# Shaping a nanobody against a Salinisphaera DUF2188 protein

The starting design is a nanobody that sits across a helix of its target, a DUF2188 domain-containing protein from Salinisphaera, mainly using its CDR2 loop.

Target sequence: MTVQVYRVVRNSAYWYVEQLGTPRPCRGYRCRDNAIARAMDLASRQRPSLVRVENAAGEVEIERNFGRPASFSHAG

Starting nanobody: QVQLQESGGGLVQAGGSLRLSCAASGNTSSTYSMGWYRQAPGKEREFVAAIFWGDDTLYADSVKGRFTISRDNAKNTVYLQMNSLKPEDTAVYYCASIEDDYWGQGTQVTVSS

Predicted complex (target, then binder):
Amino acid sequence: MTVQVYRVVRNSAYWYVEQLGTPRPCRGYRCRDNAIARAMDLASRQRPSLVRVENAAGEVEIERNFGRPASFSHAG
Amino acid sequence: QVQLQESGGGLVQAGGSLRLSCAASGNTSSTYSMGWYRQAPGKEREFVAAIFWGDDTLYADSVKGRFTISRDNAKNTVYLQMNSLKPEDTAVYYCASIEDDYWGQGTQVTVSS
Repeated sequence: MTVQVYRVVRNSAYWYVEQLGTPRPCRGYRCRDNAIARAMDLASRQRPSLVRVENAAGEVEIERNFGRPASFSHAG
Repeated sequence: QVQLQESGGGLVQAGGSLRLSCAASGNTSSTYSMGWYRQAPGKEREFVAAIFWGDDTLYADSVKGRFTISRDNAKNTVYLQMNSLKPEDTAVYYCASIEDDYWGQGTQVTVSS
């Protein structure tokens, strides 16, 4: 099962949402929370997935997991 | 085309609570991820909270722990429960689709000291 990874990264004055395996990032956002909201919208609809929010030094500050579709359960 | 209708705004004393509602109608295929934004006089519109497909949530730091976003999919309605209100929360609150840039008309929330 391939996990889709969405990165929220800062470059200069803008925040970008990058999806691993795509040729280019989406548009830039001036507000970090708007970029995170876009990444989480995409991730929530492309499960299993996760969102990583990186600071200016490239360190992961926040990771949100959008795991398996539907609740995992067993009969009985 | 989706239509968004906010309600529940009003005047409340500091420390009080309000619950905002945003009813979506029409083409609701783009309402999987919904958010609340607010704009106080003389300030830029700011993000408050969002709820995503599968009910994951995101909150601005200024409201975390005090506000709760939720939804009732049977009614196509998103709620913002606002507790421990402060005068700084005074603003017009807008409901919006995260995906499609559709906005409600806004509902005024005024928190008196």

Numbering runs sequentially along each chain, not by an antibody scheme. Binder F47, F52, L58 and I98 cover the target helix from D33 to D41, while binder S33 hydrogen-bonds to target D41 and binder W53 lies against target S44 and R45. Beyond the helix, binder D56 and T57 reach target R47, R64 and F66.

All structures and binding outcomes here are computed by a prediction model, not measured.

## The helix face

Problem 1. The binder receives Y to W at position 32, D to S at 56, T to K at 57 and L to F at 58. Y32 has no stable partner, D56 meets target R47 and F66, T57 bonds to target R64, and L58 covers target I36, A37 and M40. What happens?

Solution. Predicted affinity is lower, and the binder cannot be placed reliably. Losing the D56 salt bridge may contribute.

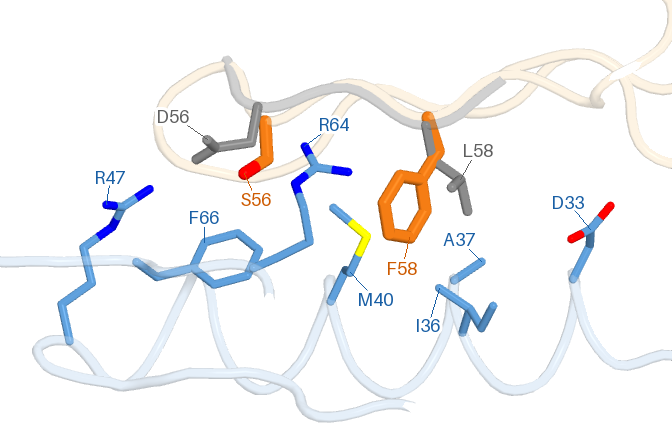
L to F at 58 and D to S at 56 are overlaid on the earlier pose, old side chains gray and new orange, with target residues including M40 and R47 in blue. Only one of the repeated predictions is pictured each time, with dashes for its possible hydrogen bonds; a bond that most other predictions lack is treated as absent in the text.

Problem 2. This round makes F to W at position 52, D to V at 56, L to I at 58 and I to L at 98. Binder F52, L58 and I98 all touch target A37, and D56 pairs with target R47. How does the variant fare?

Solution. It is far inferior by the score, with no dependable pose. Reshaped packing or the missing charge could be responsible.

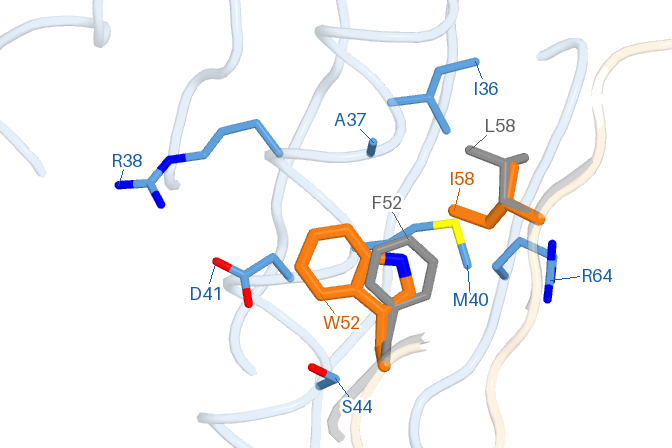
F to W at 52 and L to I at 58 are overlaid on the earlier pose near target A37 and M40.

Problem 3. Binder I98 rests on target A37. What does I to K at position 98 do?

Solution. The predicted effect is strongly negative, and placement becomes uncertain. Alanine's methyl group probably suits a hydrophobic neighbor better than a charged one.

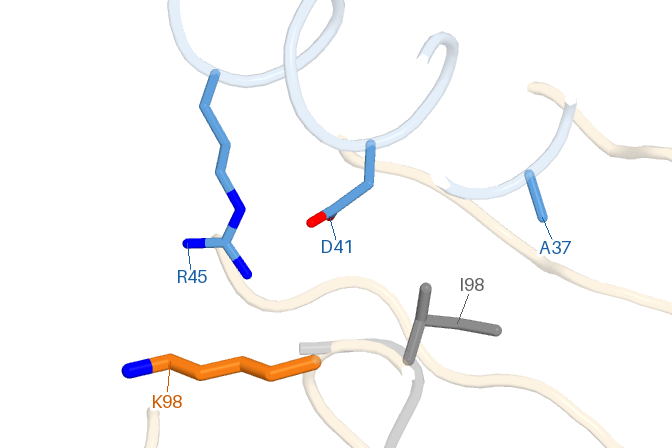
I to K at 98 appears with target A37, D41 and R45.

## The helix end and its neighbors

Problem 4. The substitutions are S to G at position 30, W to E at 53, T to E at 57 and E to Y at 99. S30 has no regular contact, W53 meets target S44, R45 and R47, T57 bonds to target R64, and E99 grazes target D41 and R45. What follows?

Solution. Predicted affinity is about the same, so the starting design stays. Binder Y99 leans on target R45, while E53 and E57 preserve the earlier contacts, plausibly because their hydrogen bonds involve backbone atoms.

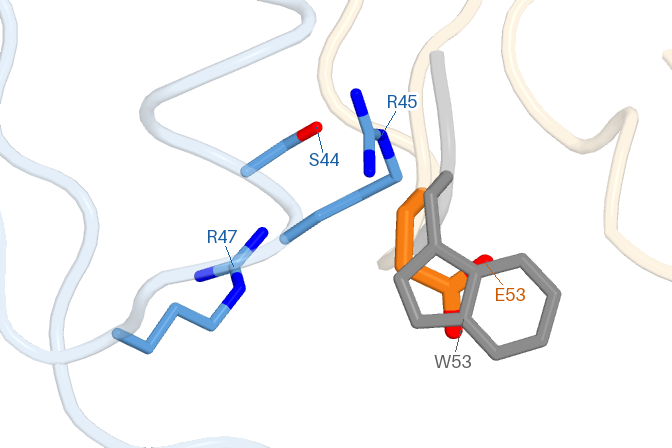
W to E at 53 is shown with target S44, R45 and R47.

Problem 5. Binder S29 makes no lasting contact. Does S to F at position 29 matter?

Solution. The predicted effect is neutral, and the substitution is dropped. F29 finds no partner either, although binder E99 gains a salt bridge to target R45.

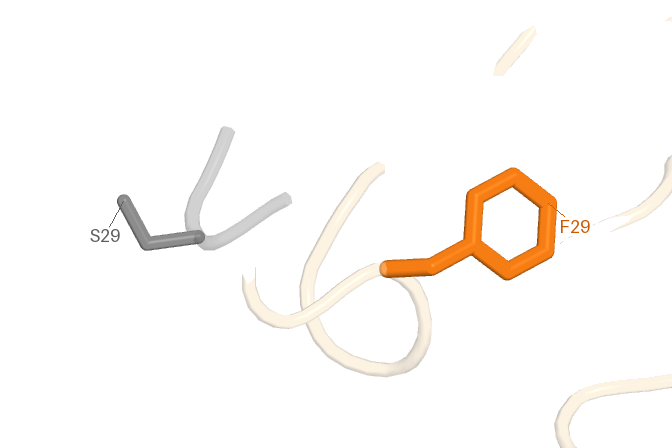
S to F at 29 is shown with the old binder overlaid on the new pose and no target residue close enough to draw.

Problem 6. Binder F52 covers target A37, M40 and D41, and L58 shares the first two. What comes of F to L at position 52 with L to F at 58?

Solution. The swap is predicted to weaken binding and leaves the pose unresolved. Position 52 may need its ring, but neither substitution is isolated.

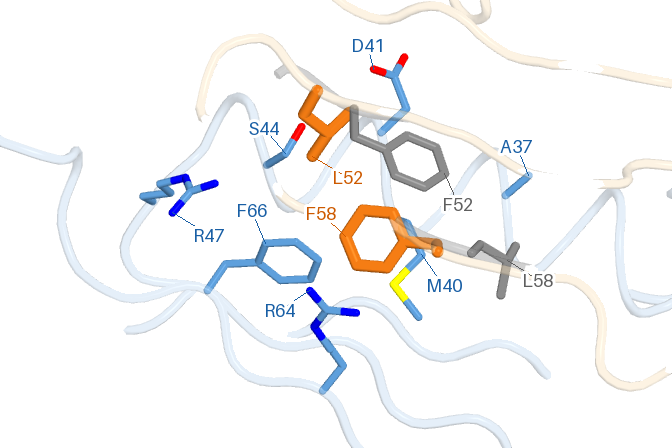
F to L at 52 and L to F at 58 appear near target A37, M40 and D41.

Problem 7. Binder W53 lies against target S44 and R45, and E99 brushes target D41 and R45. What about W to R at position 53 with E to R at 99?

Solution. Predicted affinity is higher, making this the best design so far. R53 keeps tryptophan's contacts, including the backbone hydrogen bond to target R47, while R99 sits near the likewise positive target R45. These contacts do not explain the gain.

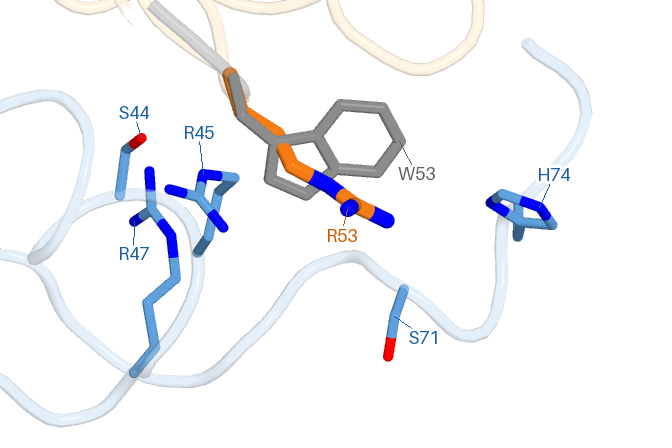
W to R at 53 is drawn with target S44, R45 and R47.

## The polar contacts and their surroundings

Problem 8. With both arginines carried forward, this round makes S to N at position 33, T to E at 57, R to L at 99 and D to S at 100. S33 bonds to target D41, T57 to target R64, R99 neighbors target R45, and D100 has no steady partner. What is the result?

Solution. Predicted affinity is much lower, and no trustworthy pose emerges. One possibility is that asparagine fits poorly where the smaller serine meets target D41.

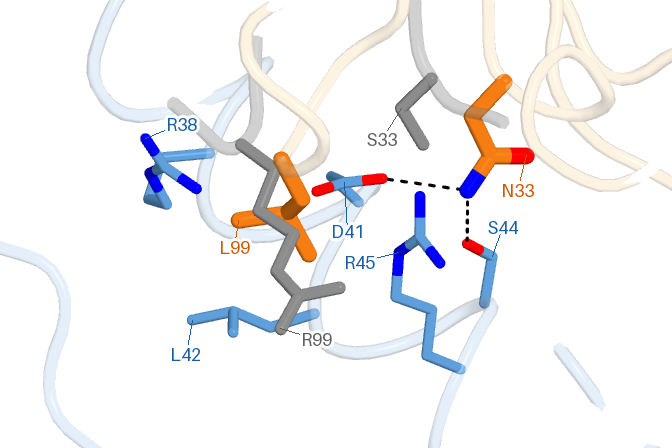
R to L at 99 and S to N at 33 appear with target R38, D41 and R45.

Problem 9. Binder D56 forms a salt bridge with target R47 and touches target F66. How does D to G at position 56 fare?

Solution. It is predicted to weaken binding greatly. G56 holds neither contact, which suggests that aspartate's charge and packing matter. Glycine may also loosen the loop.

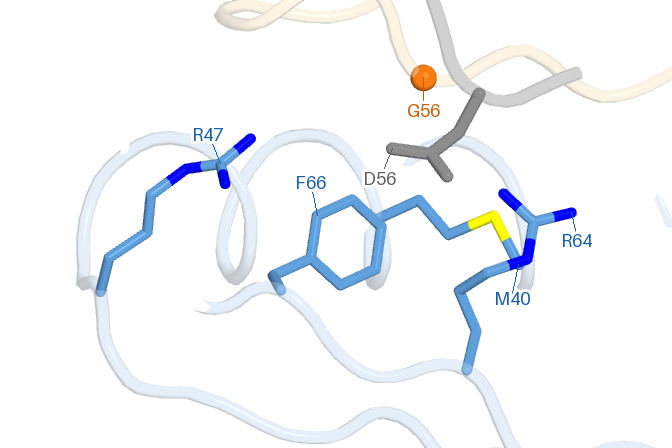
D to G at 56 is shown with target R47, R64 and F66.

Problem 10. Consider R to A at position 53, G to Y at 54, I to Q at 98 and R to Y at 99. R53 and R99 adjoin target R45, G54 skims target R47, and I98 now rests on target D41. What happens?

Solution. The variant is far inferior by the score and cannot be positioned with confidence. Crowding at 54 or polarity at 98 are plausible causes.

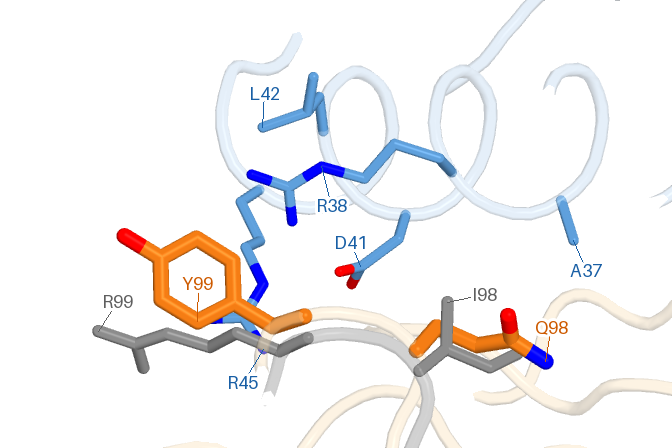
R to Y at 99 and I to Q at 98 appear with target A37, D41 and R45.

Problem 11. Binder Y32 has no consistent contact. What does Y to A at position 32 change?

Solution. Predicted affinity hardly moves, and tyrosine stays. Alanine makes no stable contact either, so the ring seems dispensable.

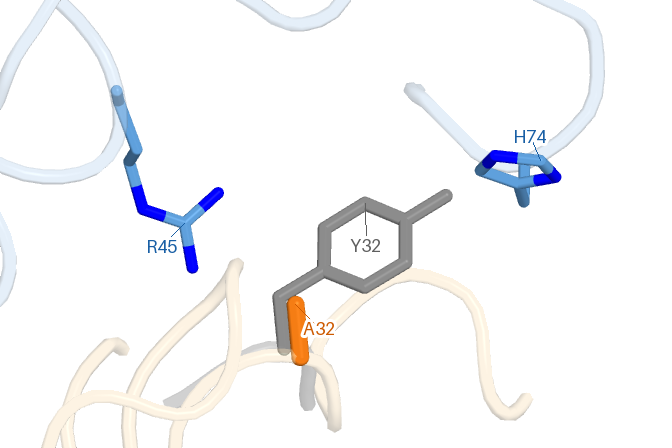
Y to A at 32 is drawn with target R45 and H74.

## The strand edge and adjoining helix

Problem 12. Binder T57 makes a backbone hydrogen bond to target R64. What does T to E at position 57 do alone?

Solution. The two designs are about level by the score, so threonine remains. The bond persists without a new salt bridge, suggesting that the backbone does the work.

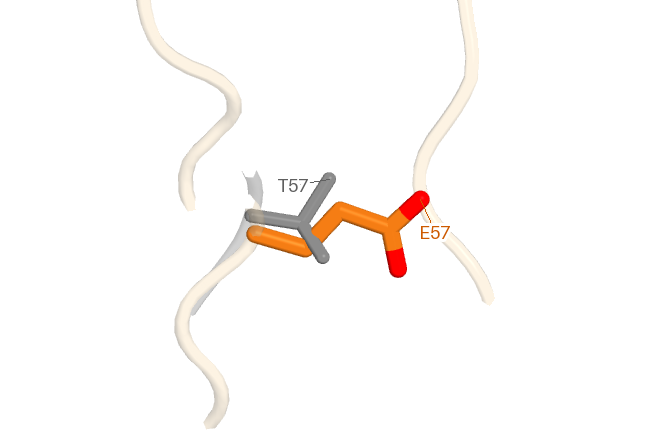
T to E at 57 is shown with no target residue near enough to draw.

Problem 13. Binder L58 covers target I36, A37 and M40. How does L to F at position 58 fare by itself?

Solution. The predicted effect is positive, and F58 joins the best design so far. It contacts target D33, I36 and M40, probably covering this largely hydrophobic patch more fully. The losses in rounds 1 and 6 therefore likely reflect its companion substitutions, although the background differs.

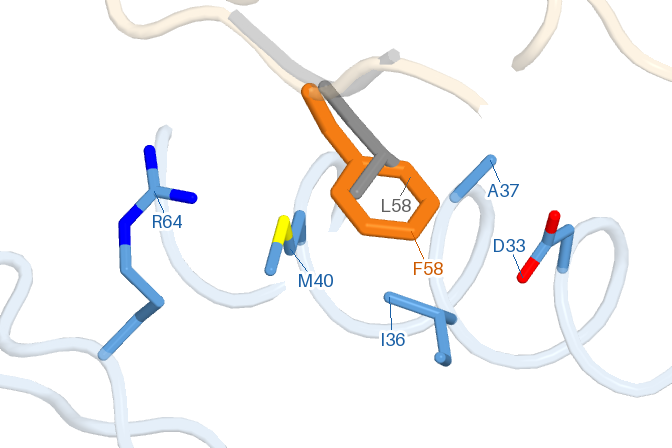
L to F at 58 appears with target D33, I36, A37 and M40.

## Where CDR1 meets the helix

Problem 14. Binder S33 hydrogen-bonds to target D41, and F52 lies over target A37, M40 and D41. What follows from S to I at position 33 with F to Y at 52?

Solution. Predicted affinity is far lower, with an unsettled pose. Isoleucine cannot supply serine's side-chain hydrogen bond, and tyrosine may bury a hydroxyl. Either could account for the loss.

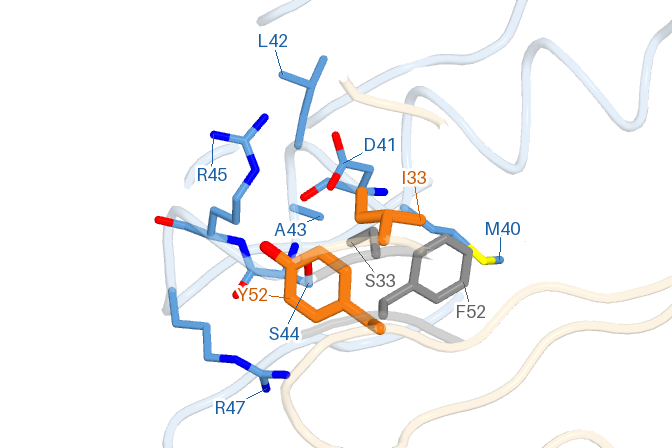
F to Y at 52 and S to I at 33 are overlaid on the earlier pose near target M40, D41 and S44.

Problem 15. Binder S33 bonds to target D41, and T57 to target R64. What about S to N at position 33 with T to V at 57?

Solution. The predicted effect is strongly negative. V57 keeps the backbone bond and N33 bonds to target D41 and S44, but binder F52 loses target A37 and binder R53 loses target S44. Asparagine may be gaining a hydrogen bond at the expense of nearby packing, though valine could contribute.

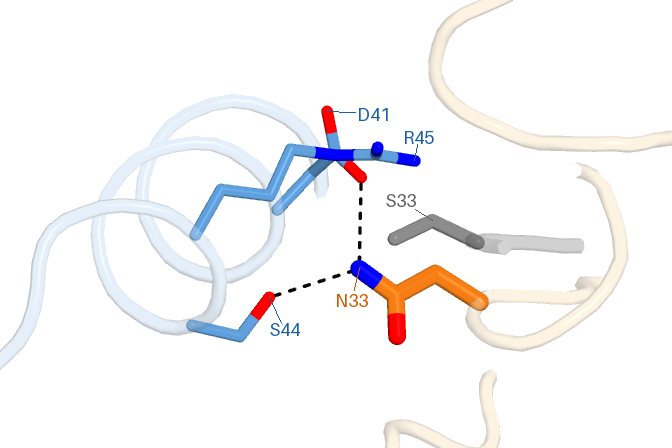
S to N at 33 is shown with target D41, S44 and R45.

Problem 16. This round combines Y to A at position 32, M to R at 34, R to L at 53 and D to S at 100. Of these, only R53 steadily engages the target, at S44, R45 and R47. How does it fare?

Solution. The combination is predicted to strengthen binding and is kept. L53 retains target R45 and R47, A32 grazes target R45, and R34 and S100 have no stable partners. Binder S29 gains a backbone hydrogen bond to target R45, S33 loses its packing against target D41, and R99 shifts from target R45 toward target R38. A better fit around R45 may explain the gain, but no single substitution can take credit.

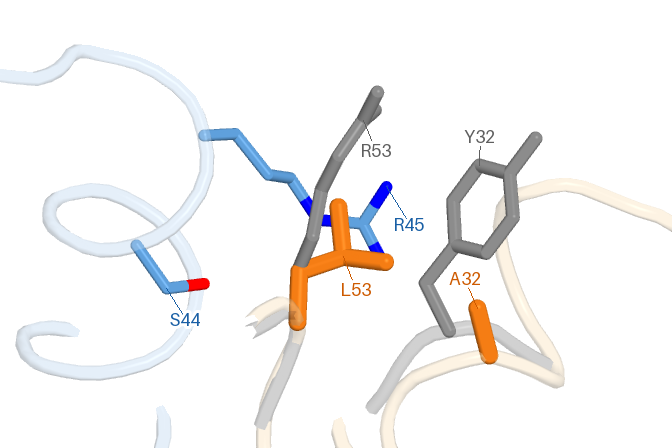
R to L at 53 and Y to A at 32 appear with target S44 and R45.

## The whole interface

The best design overall comes from round 16: QVQLQESGGGLVQAGGSLRLSCAASGNTSSTASRGWYRQAPGKEREFVAAIFLGDDTFYADSVKGRFTISRDNAKNTVYLQMNSLKPEDTAVYYCASIRSDYWGQGTQVTVSS

It carries A32, R34, L53, F58, R99 and S100. Its predicted affinity is far higher than the starting design's, and its interface is modelled with confidence.

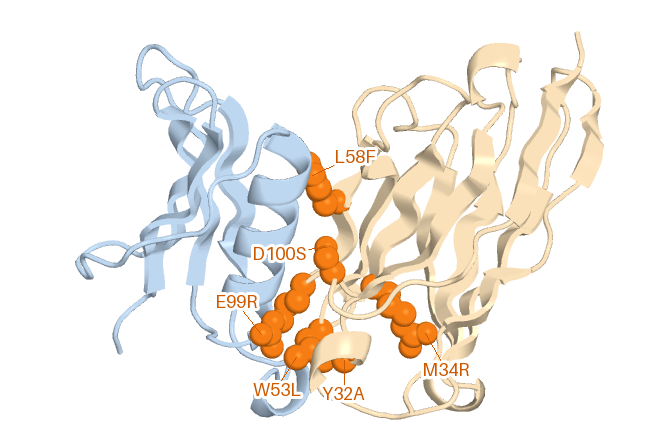
The final complex shows the target in pale blue and the binder in pale orange, with side chains that differ from the start as orange spheres.

The predictions favor hydrophobic cover for the target helix around I36, A37 and M40, supplied by phenylalanines at binder positions 52 and 58, isoleucine at 98 and the untested F47. They also favor a small hydrogen-bonding serine at 33 facing target D41, and aspartate at 56 pairing with target R47. Binder positions 53 and 57 make backbone hydrogen bonds and accept varied side chains.

The clearest things to avoid are lysine at 98 and glycine at 56. Larger residues at 33 and replacements for F52 also look unfavorable, though that evidence comes only from combined substitutions.